# Tuning an antibody against an HMA domain protein

The target is an HMA domain-containing protein from Candidatus Magasanikbacteria, and the sequence used here may be just one domain of it.

Target sequence: MFTKQFRITNIECHSCVGLSTDVLKDLPGVTDVQIDQKTGAASLTSEHEIPWADIHKALEEVGKTSEEIANT

The binder is an antibody Fv, which starts as: VH: EVQLVESGGGLVQPGGSLRLSCAASGYTFGWYYIHWVRQAPGKGLEWVGYNEPRYDITNYNEKFKGRFTISSDKSKNTAYLQMNSLRAEDTAVYYCSRGYLSIGFFYWGQGTLVTVSS VL: DIQMTQSPSSLSASVGDRVTITCRASQAISDRLAWYQQKPGKAPKLLIYSASNLRTGVPSRFSGSGSGTDFTLTISSLQPEDFATYYCQEAYSLPFTFGQGTKVEIK

This is the structural model for those sequences.
Amino acid sequence: MFTKQFRITNIECHSCVGLSTDVLKDLPGVTDVQIDQKTGAASLTSEHEIPWADIHKALEEVGKTSEEIANT
Amino acid sequence: EVQLVESGGGLVQPGGSLRLSCAASGYTFGWYYIHWVRQAPGKGLEWVGYNEPRYDITNYNEKFKGRFTISSDKSKNTAYLQMNSLRAEDTAVYYCSRGYLSIGFFYWGQGTLVTVSS
Amino acid sequence: DIQMTQSPSSLSASVGDRVTITCRASQAISDRLAWYQQKPGKAPKLLIYSASNLRTGVPSRFSGSGSGTDFTLTISSLQPEDFATYYCQEAYSLPFTFGQGTKVEIK
Repeated sequence: MFTKQFRITNIECHSCVGLSTDVLKDLPGVTDVQIDQKTGAASLTSEHEIPWADIHKALEEVGKTSEEIANT
Repeated sequence: EVQLVESGGGLVQPGGSLRLSCAASGYTFGWYYIHWVRQAPGKGLEWVGYNEPRYDITNYNEKFKGRFTISSDKSKNTAYLQMNSLRAEDTAVYYCSRGYLSIGFFYWGQGTLVTVSS
Repeated sequence: DIQMTQSPSSLSASVGDRVTITCRASQAISDRLAWYQQKPGKAPKLLIYSASNLRTGVPSRFSGSGSGTDFTLTISSLQPEDFATYYCQEAYSLPFTFGQGTKVEIK
């Protein structure tokens, strides 16, 4: 299991969380998505490591901007 | 640029078989679902099924299960629709589409025509 | 299976008219509804996803609303390039189903 941490930078409403969750859960092999509405902090859990570029692009297709968070 | 190009359509006799191809480019093939959707001449749209190319997992509209097989080859960035035991009512334009399961179908190919006629 | 019923099946309108197309689902589908435009000989083109989200690059005269079972596509001021057939599609459960289509013609 792989976990990717990132931030969705234009989360402004309840429907933005739902839309972002839906698009990310539609990536093959994703098993969990968590998004904090207030901060945009997000995590994605998957069976294989999904490249950041593909996560970013999926969010972008539904009008969401995002930044990768490096693990410390 | 995301591109999908269907091929393999043509004229086939009832009871025949045909394999359609959907060549994909401009994105990472394994991270997105490929759907097949058909449209009989002058009619509406009908979902056939999808393939999840990373694991080659498929889901079918039950109407076609047993006669149609959806698959993919990641090494060729290509999805396939194998159609067997074809009938006149299978005459349609067949589209492949890159889309999601809960949102919509964002990219479509141009379609390939399958005609099933004696 | 979910049945999607569009209304009307066809309409005639003039450039500049406000056009409204409705789509009804046979069961509640939340906001999981997409709208497509299709011109003769062309593939469908996604206009609106998740009931009300306008796809990037689609003109702002298109809008969608609704949730549950009743959904509406509105074109606020019809343009010559908007004469086409429009389909709704539920993205809620397999098999995915489409409405029968609404043809918008020049009056």

The site on the target combines helices and loops. The helices mix hydrophobic L19, V23, A58 and V62 with acidic D22, D26, D54 and E61, while the loops supply residues such as P28, G29, E47 and H48.

Antibody residues carry H: for the heavy chain or L: for the light chain, and are numbered sequentially along each. Residues without a prefix belong to the target. All structures and effects on binding here are computed, not measured. Each step makes one or more swaps in the baseline, the best design so far.

Step 1. Do H:Y33->H, H:Y100->S and L:Y49->R together raise, lower or preserve binding? Prediction: They lower it, so the starting design remains the baseline. There, H:Y33 rests on P28, H:Y100 lies against V23 and D26 while hydrogen bonding to E61, and L:Y49 covers L19 and V62. The variant cannot be placed reliably on the target. Losing so much aromatic surface is a plausible cause, though no swap can be singled out.

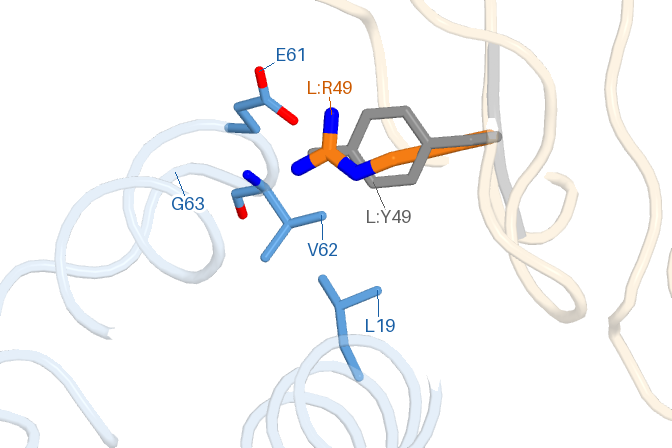
L:Y49->R near L19, E61 and V62, with the variant laid onto the earlier pose; the old side chain is gray, the new one orange and the target's residues blue. Only one of the repeated predictions is pictured each time, with dashes for its possible hydrogen bonds; a bond that most other predictions lack is treated as absent in the text.

Step 2. How should H:Y55->D, in CDR-H2, rank against the baseline? Prediction: Far above it, making this the new baseline. Aspartate keeps a hydrogen bond to H48 but gives up the ring's packing there, and elsewhere H:Y100 settles against E61. The new negative charge also sits near E47, which would normally be unfavorable, so the contacts do not readily explain a gain this large.

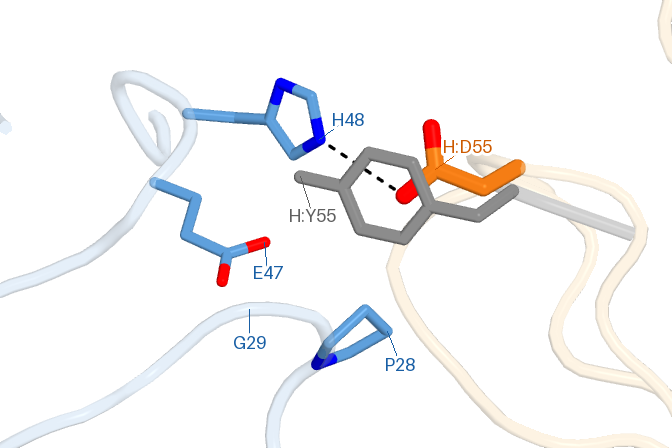
H:Y55->D beside P28, G29, E47 and H48.

Step 3. Would H:D55->H compromise the antibody's hold? Prediction: Yes, severely, and the aspartate stays. Histidine removes the like-charge pairing and hydrogen bonds to E47, which looks attractive on paper. However, the bond to H48 disappears, as does the packing of H:Y100 against E61. Those losses may outweigh the relief of repulsion.

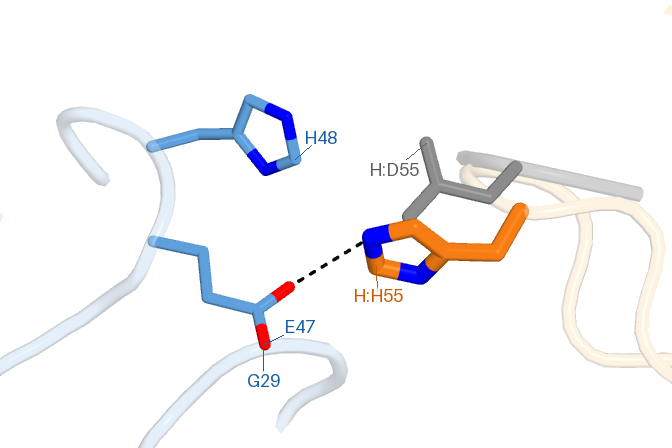
H:D55->H beside G29, E47 and H48.

Step 4. What do H:G30->S, H:F106->Y, H:Y107->H and L:Y49->R do to binding? Prediction: They lower it sharply and are dropped. In the baseline, H:F106 and H:Y107 of CDR-H3 press against E61, the latter adding a hydrogen bond, while the framework residue L:Y49 covers L19 and bonds to the V62 backbone. None of the new residues keeps a stable contact, and the antibody shifts on the target. Losing its footing around E61 and V62 probably contributes.

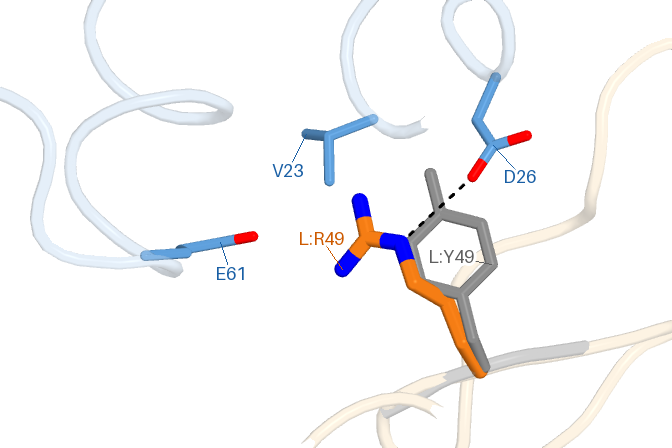
L:Y49->R with V23, D26 and E61, the old binder laid onto the new pose.

Step 5. Where does H:Y32->S, in CDR-H1, rank? Prediction: About level with the baseline, so it is not adopted. The tyrosine's hydrogen bond to the D54 backbone goes, and serine only grazes P28. Meanwhile H:T28 packs against D54 and H:Y33 bonds to the D26 backbone, so neighbors may be making up the difference.

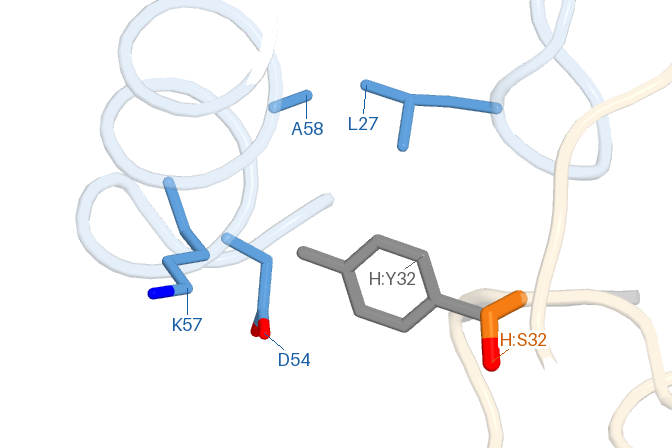
H:Y32->S near L27, D54, K57 and A58.

Step 6. Would H:Y33->K, H:R54->Y and H:Y100->F loosen the hold? Prediction: Unlikely; it should tighten, and all three join the baseline. H:K33 trades packing on P28 for a salt bridge with D26 and a hydrogen bond to its backbone, a natural match for an acidic site. H:Y54 lies against P28 as well as H48, which the arginine already touched. H:F100 lacks the hydroxyl that bonded to E61, but retains the ring's packing and reaches A58. Any of these could drive the gain, which comes despite H:S102 losing its backbone bond to D26.

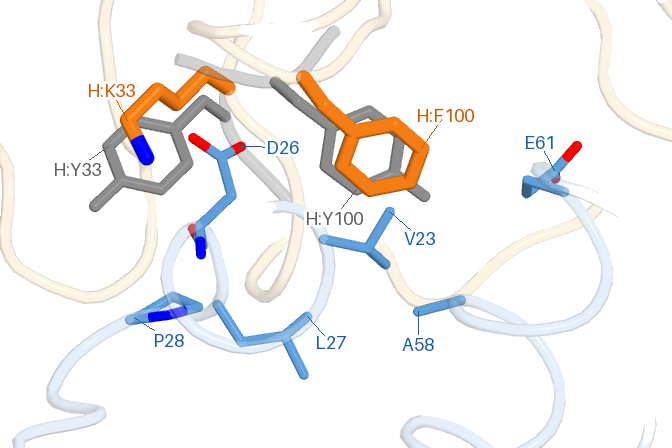
H:Y100->F and H:Y33->K among V23, D26, P28, A58 and E61.

Step 7. Does binding rise, fall or hold with H:E52->R, H:F100->Y and H:F106->W? Prediction: It falls steeply, leaving the baseline unchanged. Locally, each swap looks useful: H:R52 bonds to the D26 backbone, H:Y100 to E61 and H:W106 to the E61 backbone. But H:K33 loses its own bond to the D26 backbone, and H:D55 loses its bond to H48. One reading is that the arginine competes with the lysine, so new bonds come at the expense of established ones.

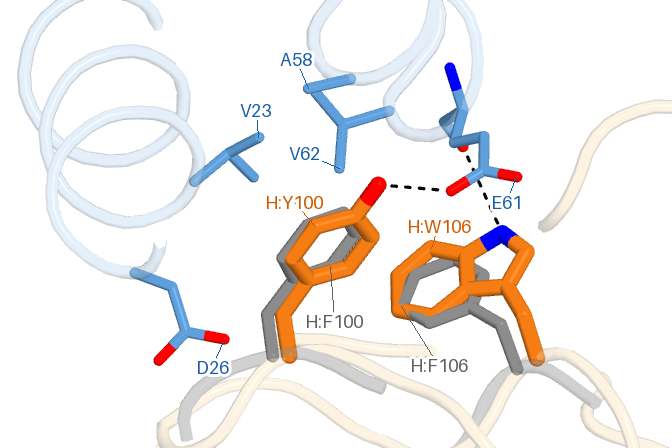
H:F100->Y and H:F106->W against V23, D26, A58, E61 and V62.

Step 8. How does a variant with H:Y54->R, H:R98->D, L:R32->I and L:N53->G compare with the baseline? Prediction: It ranks far below and is discarded. The swaps remove the arginines that pair with target acids, H:R98 with E61 and L:R32 with D22, along with the ring covering P28 and H48. No dependable pose emerges. A poorer charge match is a likely factor, especially with an acid replacing the partner of E61.

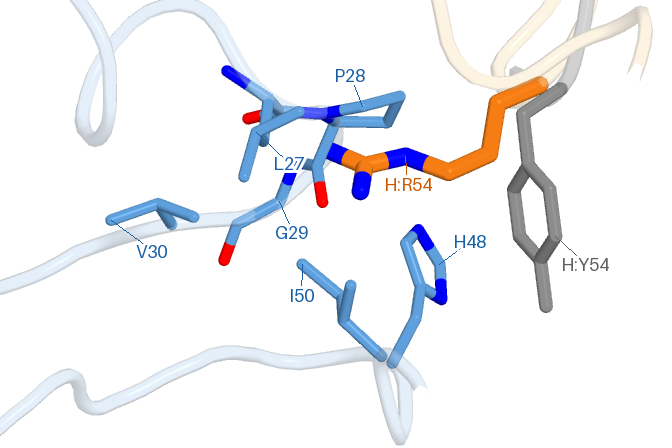
H:Y54->R near P28, G29, H48 and I50, with the variant laid onto the earlier pose.

Step 9. Is H:I103->Y, in CDR-H3, likely to weaken the grip? Prediction: Yes, so isoleucine is retained. It nestles among L19, D22, V23 and V62. Tyrosine adds a hydrogen bond to D22 but no longer touches V62, and H:F100 comes away from A58. This largely hydrophobic patch seems to suit a compact aliphatic side chain better than a long ring with a polar tip.

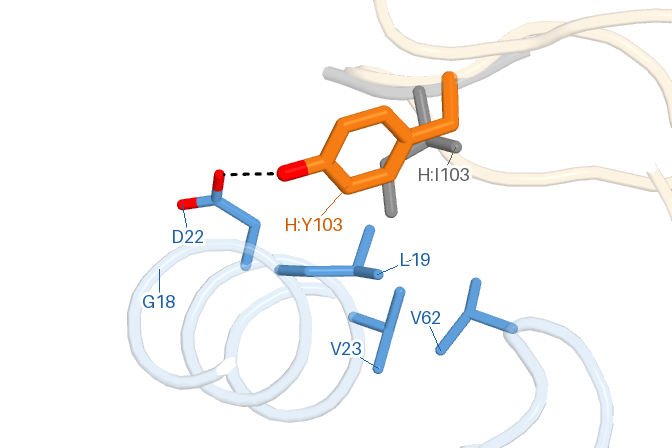
H:I103->Y among L19, D22, V23 and V62.

Step 10. Do H:L101->R, H:F106->E and L:N53->P strengthen, weaken or preserve binding? Prediction: They weaken it greatly, and none is kept. H:L101 originally leans on D26 and makes a backbone hydrogen bond with it, while H:F106 skims E61 and V62, and L:N53 skims L19. The variant's pose is too uncertain to read. Glutamate might repel E61, or proline might distort CDR-L2.

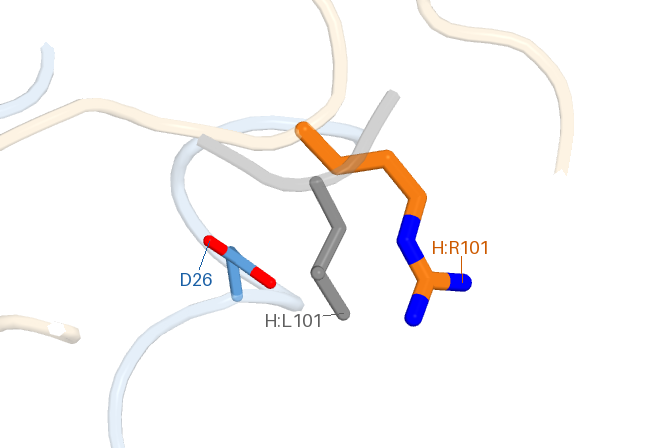
H:L101->R beside D26.

Step 11. Where do H:Y32->Q, H:E52->Y, H:Y54->I and H:L101->V place the design? Prediction: Far below the baseline, which stands. H:Q32 is peripheral, like the tyrosine before it, and H:Y52 still meets P28. However, H:I54 fails to reach H48, H:V101 keeps its backbone bond but stops packing on D26, and H:W31 loses a hydrogen bond to D54. The smaller side chains may leave too much of the site uncovered.

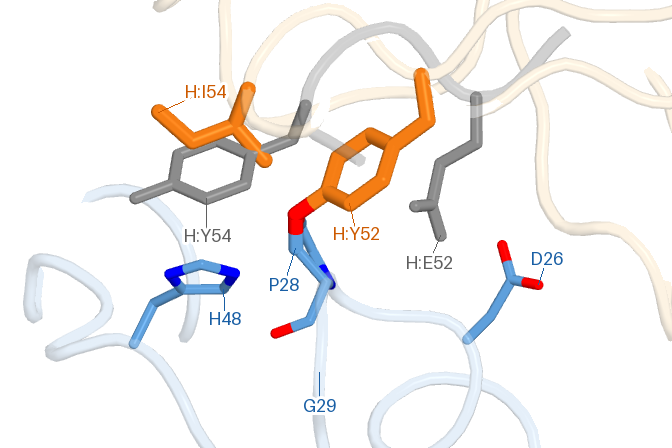
H:E52->Y and H:Y54->I near D26, P28, G29 and H48.

Step 12. Would H:L101->E, H:I103->R and H:F106->R compromise the hold? Prediction: Yes, badly, and the baseline carries on. All three turn hydrophobic CDR-H3 residues into charged ones, and no trustworthy pose results. Judging from the old contacts, the glutamate would face acidic D26, and H:R103 would bring a charge among L19, V23 and V62. Either could be costly.

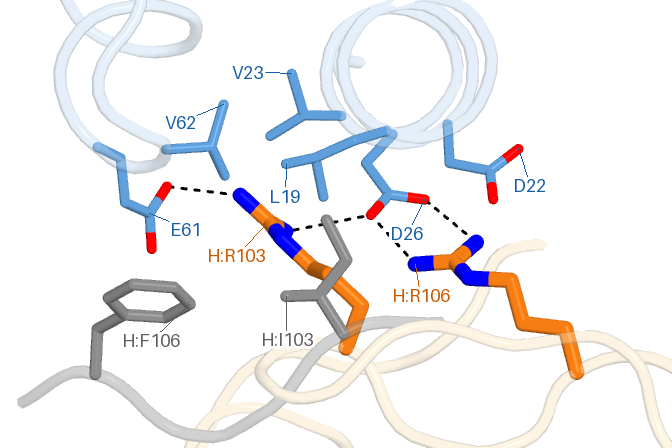
H:I103->R and H:F106->R with L19, D22, V23, E61 and V62.

Step 13. What happens to binding with H:D55->Y, H:F100->Y and H:I103->V? Prediction: It is roughly preserved, and the baseline does not change. H:Y55 exchanges contact with H48 for packing on P28 and G29 and a hydrogen bond to E47. H:Y100 bonds to E61 but leaves A58, and the shorter H:V103 reaches only L19. Gains and losses may be cancelling out.

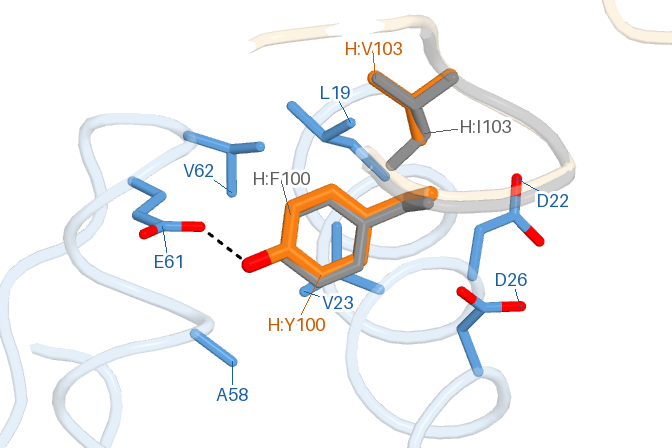
H:F100->Y and H:I103->V among L19, D22, V23, D26, A58 and E61.

Step 14. How should a variant with H:G30->E, H:W31->L, H:D55->Y and L:F96->L rank? Prediction: Above the baseline, which it replaces. H:Y55 spreads over P28, G29 and H48 and bonds to E47, while H:Y54 takes over the hydrogen bond to H48. H:L31 still packs on P28 and D54 but gives up the tryptophan's reach to H48, I50 and P51. H:E30 only brushes P28, and L:L96 makes no lasting contact. The adjacent tyrosines may work well together, which could explain why a residue removed in step 2 is acceptable here, but their effect is not isolated.

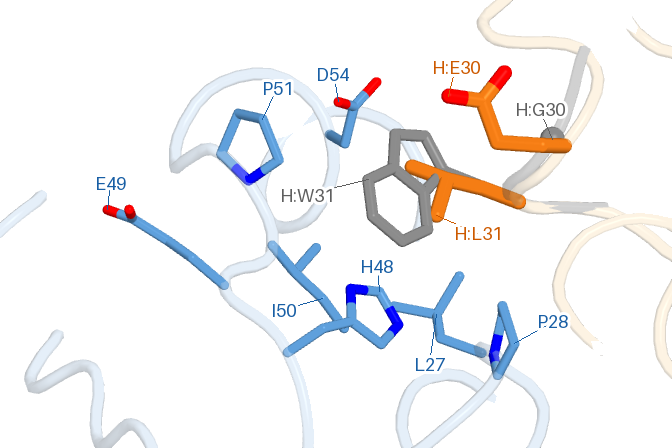
H:W31->L and H:G30->E near P28, H48, I50, P51 and D54.

Step 15. Are H:Y55->I, H:F100->Y, H:S102->Y and H:F106->V likely to loosen the grip? Prediction: Yes, by a wide margin, so they are set aside. H:I55 loses touch with the loop residues the tyrosine covered, and H:V106 falls short of V62. H:Y100 bonds to E61 and H:Y102 packs against D22, but these additions apparently cannot compensate.

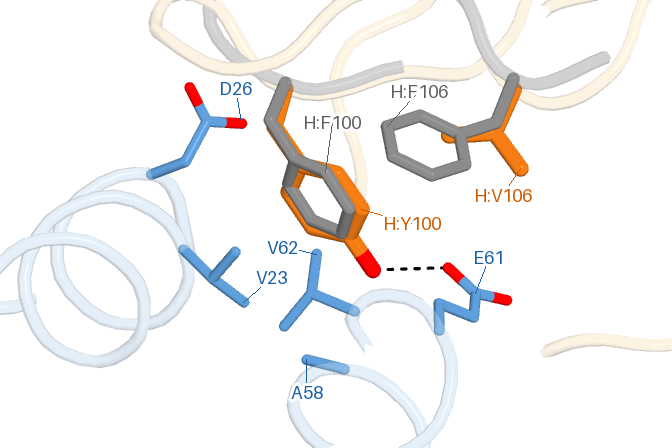
H:F100->Y and H:F106->V against V23, D26, A58, E61 and V62.

Step 16. Do H:Y54->G, H:R98->H and L:Y49->T raise, lower or preserve binding? Prediction: They lower it sharply and are not carried forward. Glycine has no side chain to lay on P28 and H48, histidine loses the salt bridge to E61, and threonine merely grazes L19 where tyrosine also held V62. Separate parts of the interface are stripped at once, so the share of each is unknown.

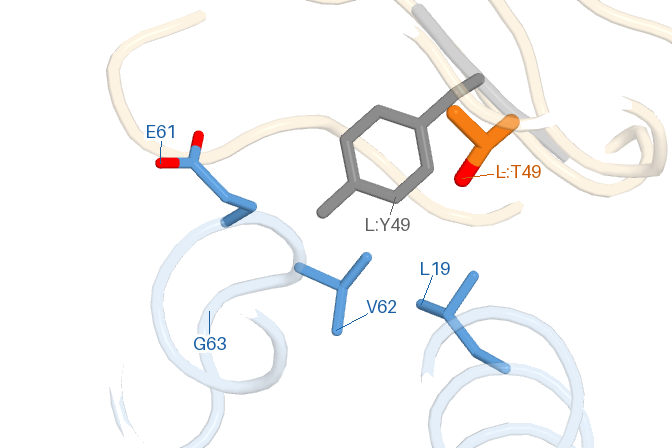
L:Y49->T near L19, E61, V62 and G63.

The best design overall comes from step 14. It has a confidently modelled interface and is predicted to bind far better than the start. Its net swaps are H:G30->E, H:W31->L, H:Y33->K, H:R54->Y, H:Y100->F and L:F96->L, with H:Y55 back as it began.

Final sequence: VH: EVQLVESGGGLVQPGGSLRLSCAASGYTFELYKIHWVRQAPGKGLEWVGYNEPYYDITNYNEKFKGRFTISSDKSKNTAYLQMNSLRAEDTAVYYCSRGFLSIGFFYWGQGTLVTVSS VL: DIQMTQSPSSLSASVGDRVTITCRASQAISDRLAWYQQKPGKAPKLLIYSASNLRTGVPSRFSGSGSGTDFTLTISSLQPEDFATYYCQEAYSLPLTFGQGTKVEIK

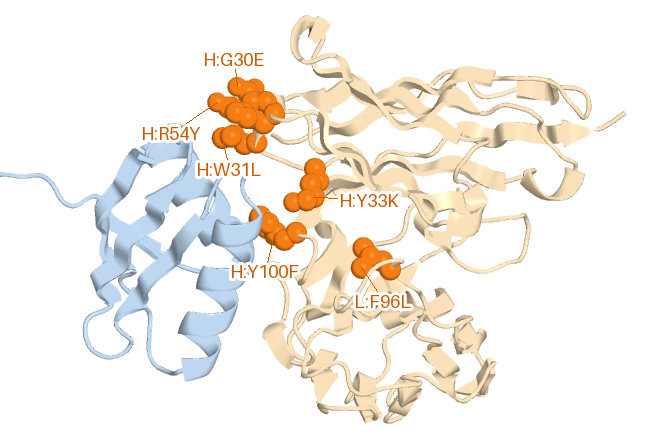
The whole final complex, with the target pale blue, the binder pale orange and the side chains that differ from the start as orange spheres.

So what does this target want from a binder? The predictions favor positive side chains placed to meet its helical acids: H:K33 at D26, H:R98 at E61 and L:R32 at D22. They also favor hydrophobic cover over L19, V23 and V62, from rings at H:100, H:106 and L:49 and a compact aliphatic residue at H:103. On the loops, the preferred design lays tyrosines at H:54 and H:55 across P28 and H48. That choice seems to depend on context, since aspartate ranks far higher at H:55 in the starting antibody. Hydrogen bonds from H:T28 to D54, the H:L101 backbone to D26 and H:Y107 to E61 round out the interface.

The predictions disfavor a bulky ring at H:103 and histidine in place of aspartate at H:55. They also go against combinations that remove the salt-bridging arginines, put charges in place of CDR-H3's hydrophobic residues, or replace L:Y49 or H:Y54, though grouped swaps leave individual blame uncertain. An added hydrogen bond is best judged alongside whatever contacts it displaces.